The target is an N-acetylmuramoyl-L-alanine amidase from an unclassified Paenibacillus, possibly just one domain of it.

Target sequence: MFISFHGNSLDVTYPNRDKVNGSETYYSRSESLPLAQILHKHLVAGTGFKDNGVRSKSLHVTRETSMPAVLLEVGYLTNPGNETAMFTETLQNNLAREIVAGIYEYLGL

Starting minibinder: RLDVYTPVDPEAARTDDPDESAAGAIVVQPPGAPDPDLPFPGIPWRRRDLDPEELERVVRELIRQ

Co-folded model of the target and the binder:
Amino acid sequence: MFISFHGNSLDVTYPNRDKVNGSETYYSRSESLPLAQILHKHLVAGTGFKDNGVRSKSLHVTRETSMPAVLLEVGYLTNPGNETAMFTETLQNNLAREIVAGIYEYLGL
Amino acid sequence: RLDVYTPVDPEAARTDDPDESAAGAIVVQPPGAPDPDLPFPGIPWRRRDLDPEELERVVRELIRQ
């Protein structure tokens, strides 16, 4: 499986850019949907952020791989609440634990 | 233990298009799996055989970036 971790952000021109928040998971190919659903559940559990859902989008990293592939947007760095939490050891440790649990759940181990 | 692949140099894996960047990427496979067809064929990947605790530390580093 392929996983990419990103922090989301909005351009300075976006209205209310500091109010947009939450965790989202992207996939491109249908074979990646089961991985996206499992990891998204754990992403939301690990961050405690708003659940922005699993989303289908044609991204290079999720489209061009020969294996199940997802992009995890942990939170919005342009949201002060998300940003502050994302730099805490508590969130980082909880999220890392949840993602590893999701990896093992997907593999059936 | 799982087979875990990360870019050797995340900055070298970065592209101008964040949707095409491998900087925050990880590939994970069960033990005994065939060598994966790794994305981004122009970059070197580091392979490690990790237990859950070691994998947790690698994931934490990816999150902190």

All structures and binding outcomes here are computed predictions, not measurements.

## Variant 1

If you make Asp16Leu, Ile26Ala, Asp37Arg and Arg48Gln in the starting binder, predicted binding goes up, and this becomes the parent. Binder strand position 26 gives up side-chain contact with target Ile3 but keeps their backbone hydrogen bond. Loop position 37 loses its hydrogen bond to target Ser66, while 16 and 48 make no lasting contact. Nearby, binder Ser21 takes over from Asp19 against target Val61. No single mutation can be credited.

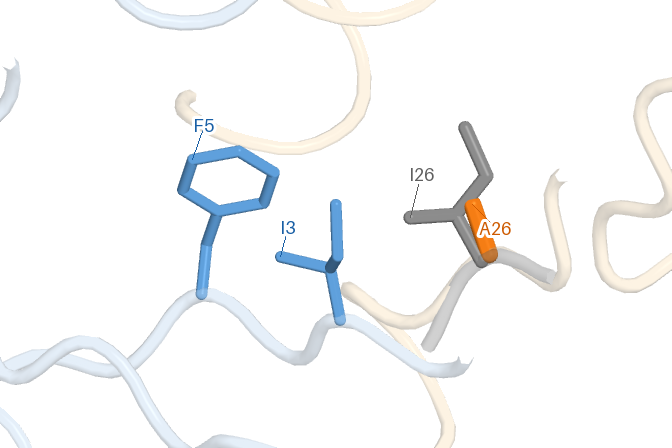
Ile26Ala near target Ile3 and Phe5, with the old side chain gray, the new one orange and target residues blue. In every panel, a dashed line is a polar contact in that particular model; only those that persist from model to model count as bonds in the text.

## Variant 2

Two loop mutations, Ser21Asp and Gly24Arg, leave predicted binding about as is, so the parent stays. Binder Asp21 loses serine's hold on target Ser4 and Val61. Arg24 keeps the backbone hydrogen bond to target Phe5 and adds contact with that residue, so the loss and gain may cancel.

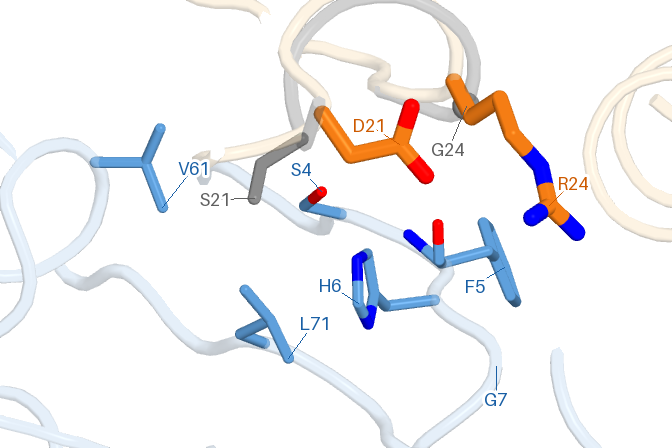
Gly24Arg and Ser21Asp with target Ser4, Phe5, His6 and Val61.

## Variant 3

Swapping in Leu62Val is predicted to give an equally good binder, and is not kept. From the binder's second helix, both side chains reach target Phe5, suggesting that a smaller aliphatic group is enough.

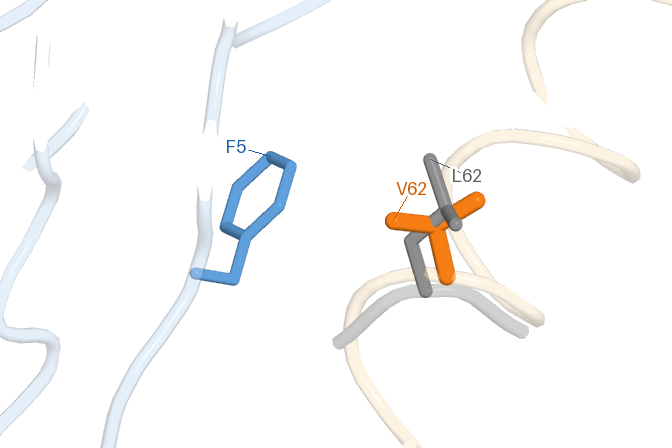
Leu62Val beside target Phe5.

## Variant 4

With Arg37Asp and Arg60Leu, the binder is modelled to bind about as strongly as the parent, which stays. Helix position 60 loses a salt bridge to target Glu89 and a hydrogen bond to Asn93, but still leans on Gln92. Binder Asp37 contacts target Ser66. Either those polar bonds are worth little or the gains elsewhere offset them.

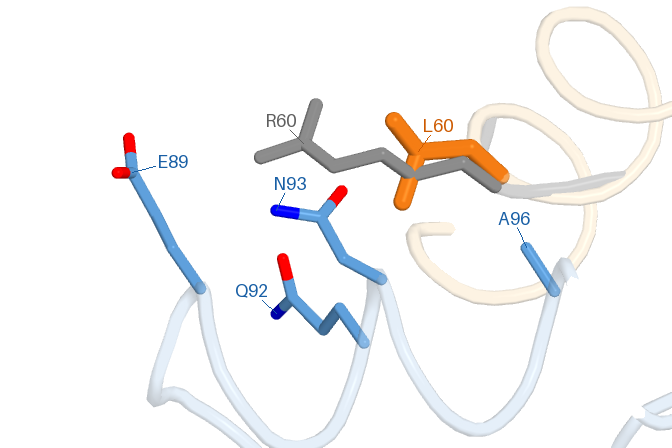
Arg60Leu with target Glu89, Gln92 and Asn93.

## Variant 5

Leu2Arg, Glu20Lys, Phe40Leu and Asp51Thr together produce far looser predicted binding than the parent and are dropped. The binder cannot be placed reliably, so its new contacts are unknown. In the parent, Leu2 lies against target Tyr104 and Leu107, and Phe40 against target Phe2 and Val61. Disturbing these hydrophobic contacts is a plausible cause.

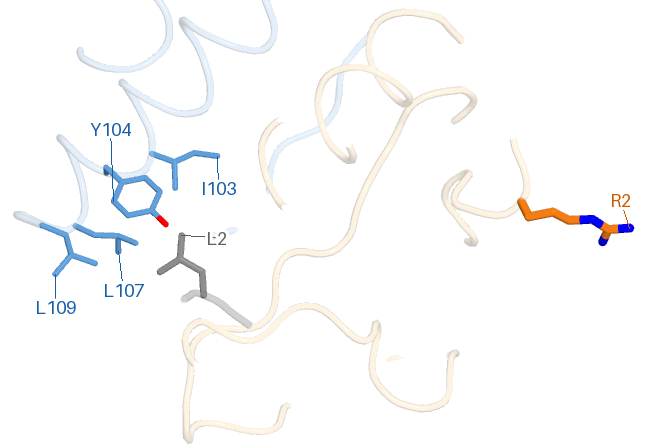
Leu2Arg near target Tyr104 and Leu107, with the variant laid onto the parent's pose.

## Variant 6

The Asp19Asn and Pro39Arg variant's predicted affinity is roughly maintained, and the parent stays. Binder loop position 19 only grazes the target either way. Arg39 loses proline's contacts with target Phe2 and Thr65, which may be dispensable or offset by new hydrogen bonds from binder Glu20 and Ser21.

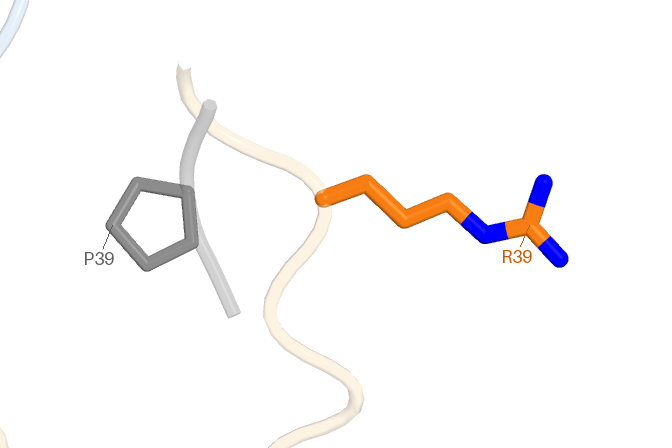
Pro39Arg, with the parent laid onto the new pose and no target residue close enough to draw.

## Variant 7

If you make Val27Met and Phe40Trp, predicted binding goes down, so neither is kept. Both larger side chains keep their contacts and add one: binder Met27 reaches target Phe2, and Trp40 reaches target His60. The contacts don't explain the loss, though the extra bulk may crowd the space around target Phe2.

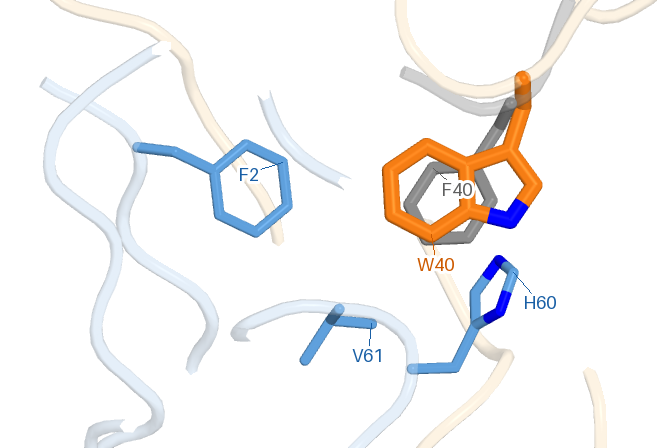
Phe40Trp with target Phe2, His60 and Val61.

## Variant 8

In the binder's central strand and a following loop, Ala26Lys and Arg37Gln greatly weaken predicted binding and are discarded. Position 37 stays marginal. Lys26 keeps the backbone bond but puts its side chain against target Ile3 and Phe5, where a charge is probably costly to bury. Binder Phe40 also loses target Phe2.

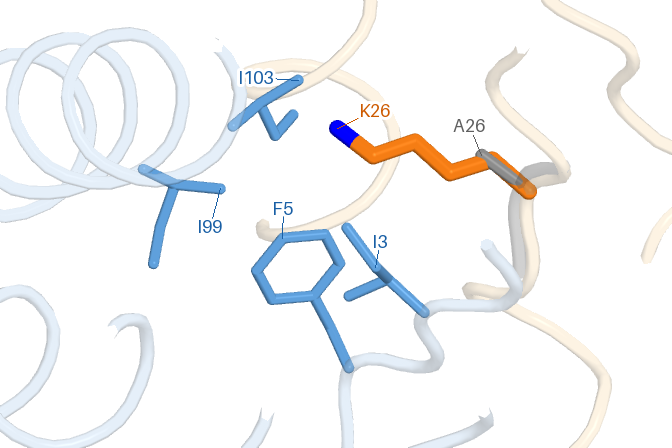
Ala26Lys among target Ile3, Phe5, Ile99 and Ile103.

## Variant 9

Swapping in Ala25Met and Leu55Tyr should, by prediction, leave binding about equal, so the parent stays. Binder Met25 keeps target Phe2 but loses Ser4. On the helix, Tyr55 keeps target Val100 and adds Tyr104, while binder Leu2 slips off target Leu107. The bulk seems tolerated without a net gain.

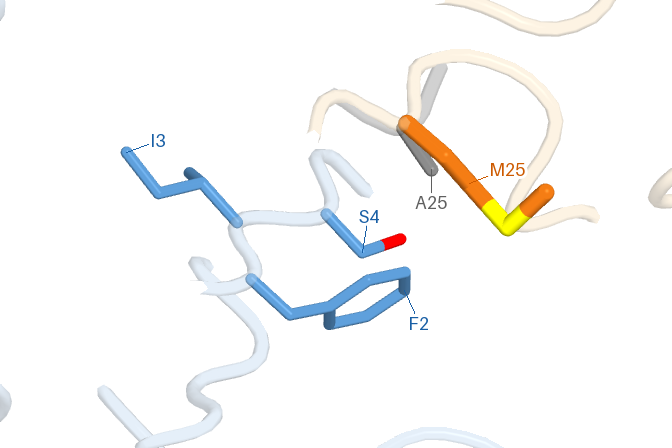
Ala25Met with target Phe2, Ile3 and Ser4.

## Variant 10

With Asp3Glu alone, the binder is modelled to bind more strongly than the parent, and replaces it. Neither acid at this position in the first strand makes lasting contact with the target. Binder Arg37 settles against target Ser66, but the contacts offer no clear explanation.

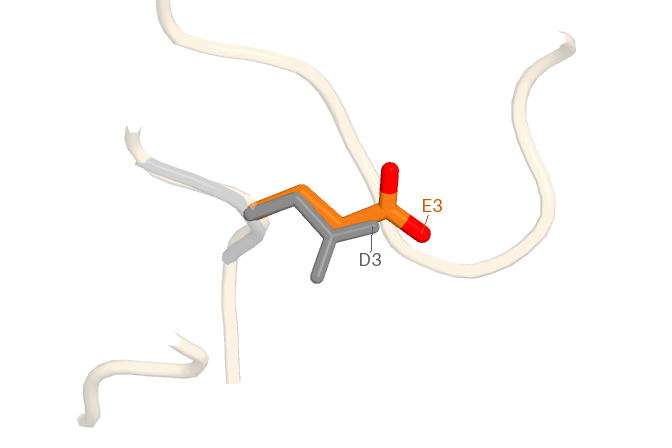
Asp3Glu, with no target residue close enough to draw.

## Variant 11

Ser21Asp with Asp35Pro produces predicted binding equivalent to the parent's, and is not carried forward. Binder position 21 trades a hydrogen bond to target Ser4 for contact with His6, while binder Asp19 regains target Leu59 and Val61. The loop appears to have several comparable arrangements. Position 35 stays off the interface.

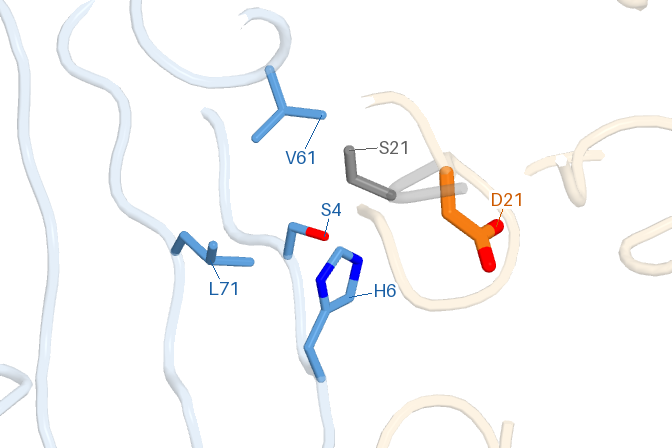
Ser21Asp with target Ser4, His6 and Val61.

## Variant 12

The Leu2Arg and Arg60Asn variant's predicted affinity falls sharply, and the parent stays. No dependable binding mode emerges. The mutations remove the leucine from target Tyr104 and Leu107, and the arginine from target Gln92 and Asn93. Since position 60 accepted leucine earlier, the charge at binder position 2 is the likelier cause.

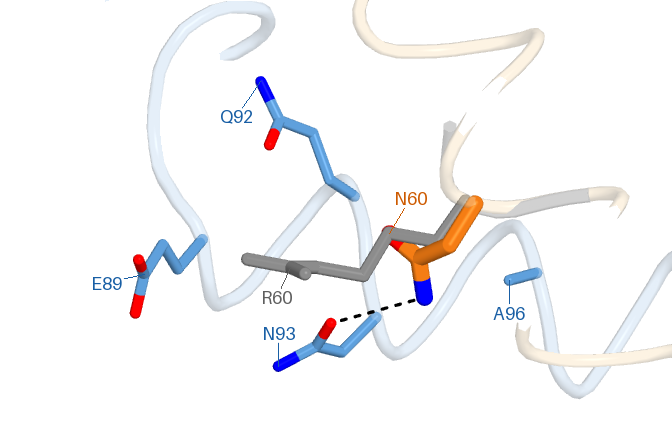
Arg60Asn near target Glu89, Gln92 and Asn93.

## Variant 13

If you make Leu2Met, Phe40Tyr, Leu50Arg and Ile63Val, predicted binding goes down steeply, so all are dropped. Binder Met2 keeps leucine's partners, and Arg50 loses only a faint touch on target Tyr104. Tyr40 shifts from target Phe2 toward His60, and Val63 from target Ala96 toward Gln92. Poorer hydrophobic fit may be responsible, but no mutation is isolated.

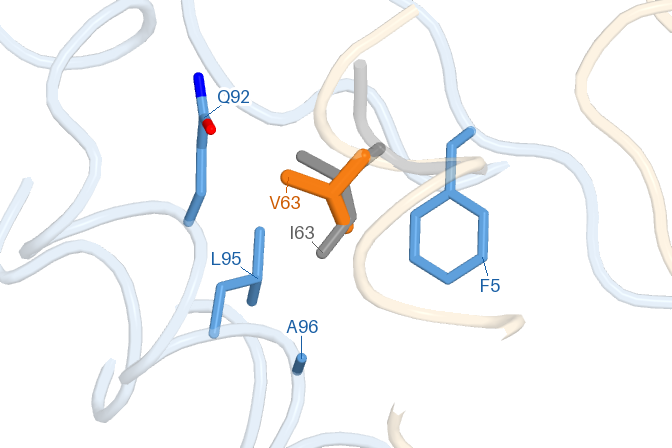
Ile63Val with target Phe5, Gln92, Leu95 and Ala96.

## Variant 14

Spread across strand, loops and helix, Leu2His, Gly24Pro, Phe40Trp and Arg60Met greatly weaken predicted binding and are not kept. The binder's position is too uncertain to read contacts. Proline has no backbone NH and may disrupt the bond from binder position 24 to target Phe5, but the hydrophobic contacts at 2 and 40 could suffer too.

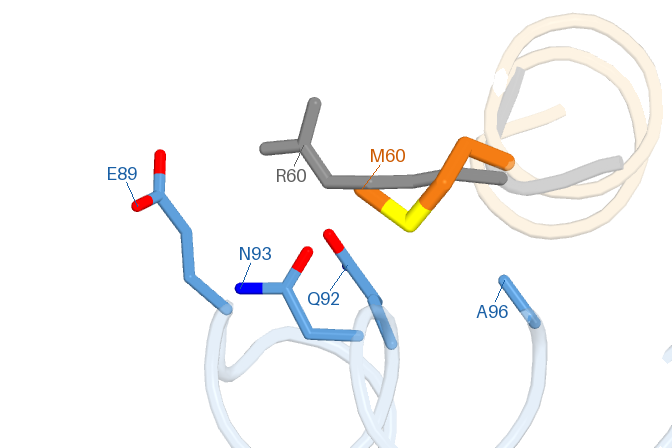
Arg60Met near target Glu89, Gln92 and Asn93.

## Variant 15

Swapping in Val27Ala and Arg64Ala is predicted to leave a weaker binder, so the parent stays. Binder Ala27 still meets target Met67, but Ala64 loses the hydrogen bond and most contact with target Gln92. Binder Phe40 also comes off target Phe2. Either truncation could account for the loss.

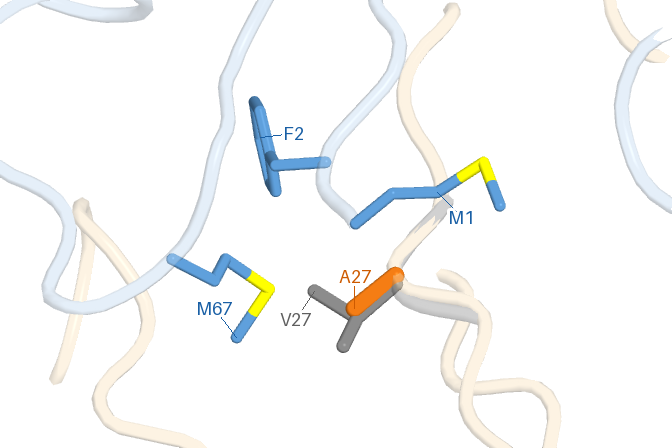
Val27Ala with target Met1, Phe2 and Met67.

## Variant 16

With Leu50Ile and Val59Pro, the binder is modelled to bind far more weakly than the parent, which stays. Position 50 was hardly engaged. Binder Pro59 retains target Phe5, Ala96 and Ile99 and adds Val100, yet binder Arg60 and Arg64 lose side-by-side contact with target Gln92. A mid-helix proline probably distorts the helix.

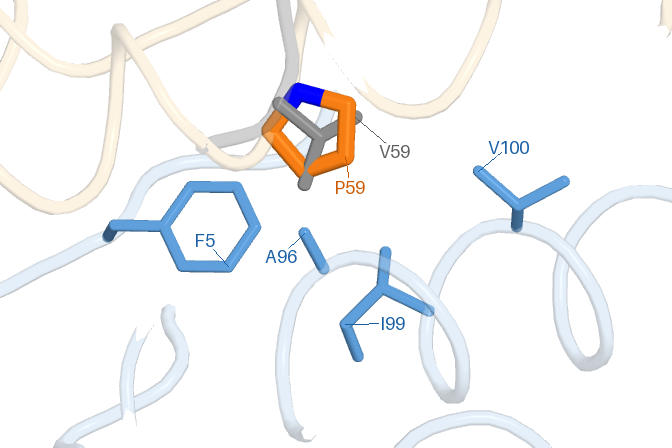
Val59Pro with target Phe5, Ala96, Ile99 and Val100.

## Variant 17

Leu2Phe with Ala25Glu produces much looser predicted binding than the parent and is discarded. Binder Phe2 keeps leucine's partners and adds target Ile103 and Leu109. Binder Glu25 loses target Ser4 and sits against the target's Phe2, which binder Phe40 leaves. Methionine was tolerated at 25, so charge may be the problem, though the ring at binder position 2 could contribute.

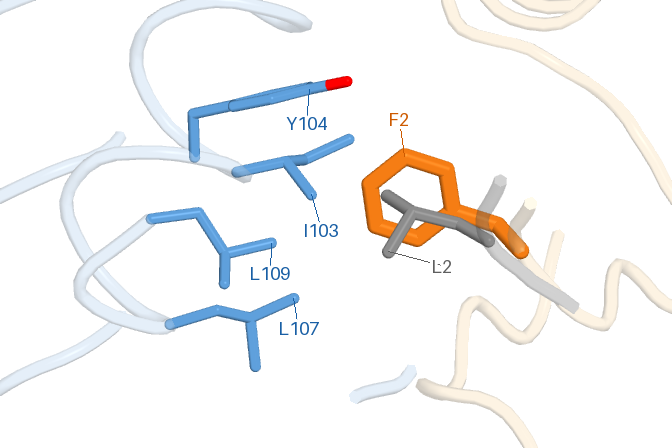
Leu2Phe with target Ile103, Tyr104, Leu107 and Leu109.

## Variant 18

The Leu62Phe variant's predicted affinity decreases, and the parent stays. The ring still meets target Phe5, but binder Val28 loses target Ile103, and binder Arg64 loses its hydrogen bond to target Gln92. With valine tolerated here, phenylalanine is probably too bulky and displaces its neighbors.

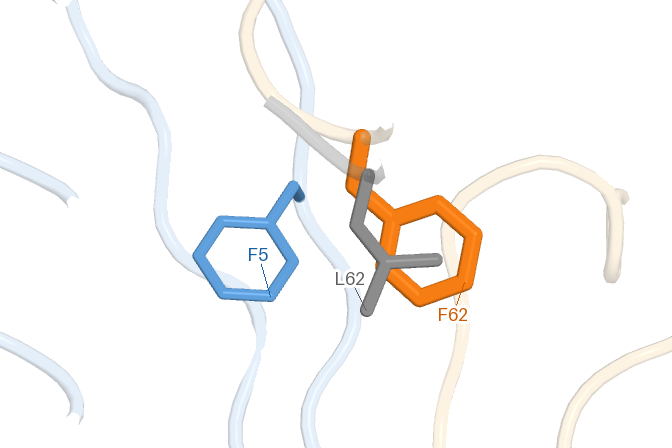
Leu62Phe beside target Phe5.

## Variant 19

If you make Thr15Ser and Glu61Arg, predicted binding goes up, and both are kept. These binder positions lie in the first and second helices, and neither makes lasting target contact before or after. The contacts don't explain the gain; an effect on the binder's fold or charge is possible.

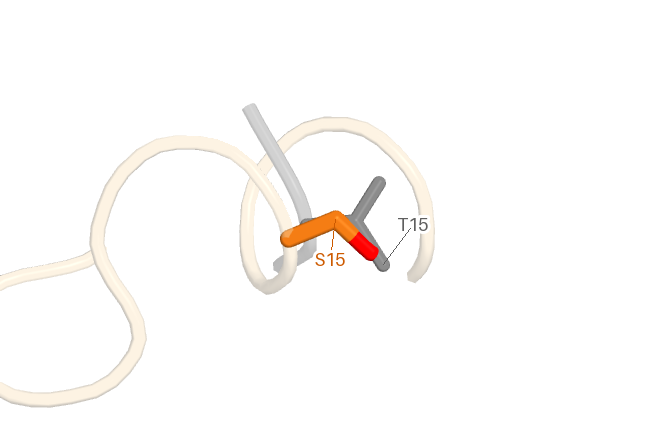
Thr15Ser, with no target residue close enough to draw.

## The resulting binder

Variant 19 is the best overall, carrying Asp3Glu, Thr15Ser, Asp16Leu, Ile26Ala, Asp37Arg, Arg48Gln and Glu61Arg. It is predicted to bind far better than the start, with a confidently modelled interface.

Final sequence: RLEVYTPVDPEAARSLDPDESAAGAAVVQPPGAPDPRLPFPGIPWRRQDLDPEELERVVRRLIRQ

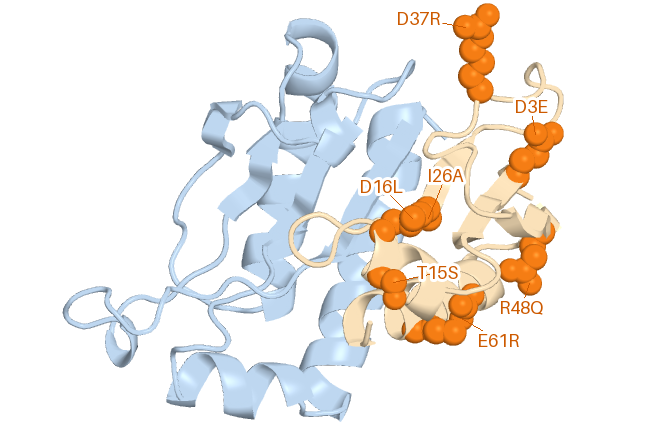
The final complex, with the target pale blue, the binder pale orange and the changed side chains as orange spheres.

## What the predictions favor

The predictions favor a binder that pairs with the target's first strand, through backbone bonds from binder positions 24, 26 and 28 to target Phe5, Ile3 and Met1. Small, uncharged side chains suit this stretch: Ala25, Ala26 and Val27.

They also favor an unbroken helix with aliphatic Leu55, Val59, Leu62 and Ile63 covering target Phe5, Leu95, Ala96, Ile99 and Val100. Binder Arg60 and Arg64 meet the polar rim at target Gln92, though Arg60 looks replaceable.

Keep binder Leu2 against target Tyr104 and Leu107, and binder Phe40 against target Phe2 and Val61. Every variant changing either is predicted to bind worse, although each also carries other mutations.

Avoid an aromatic ring at binder position 62 and, less certainly, charges at 2, 25 or 26 and proline at 24 or 59. Extra contacts alone do not improve predicted binding, while conservative or surface changes outside the interface sometimes do.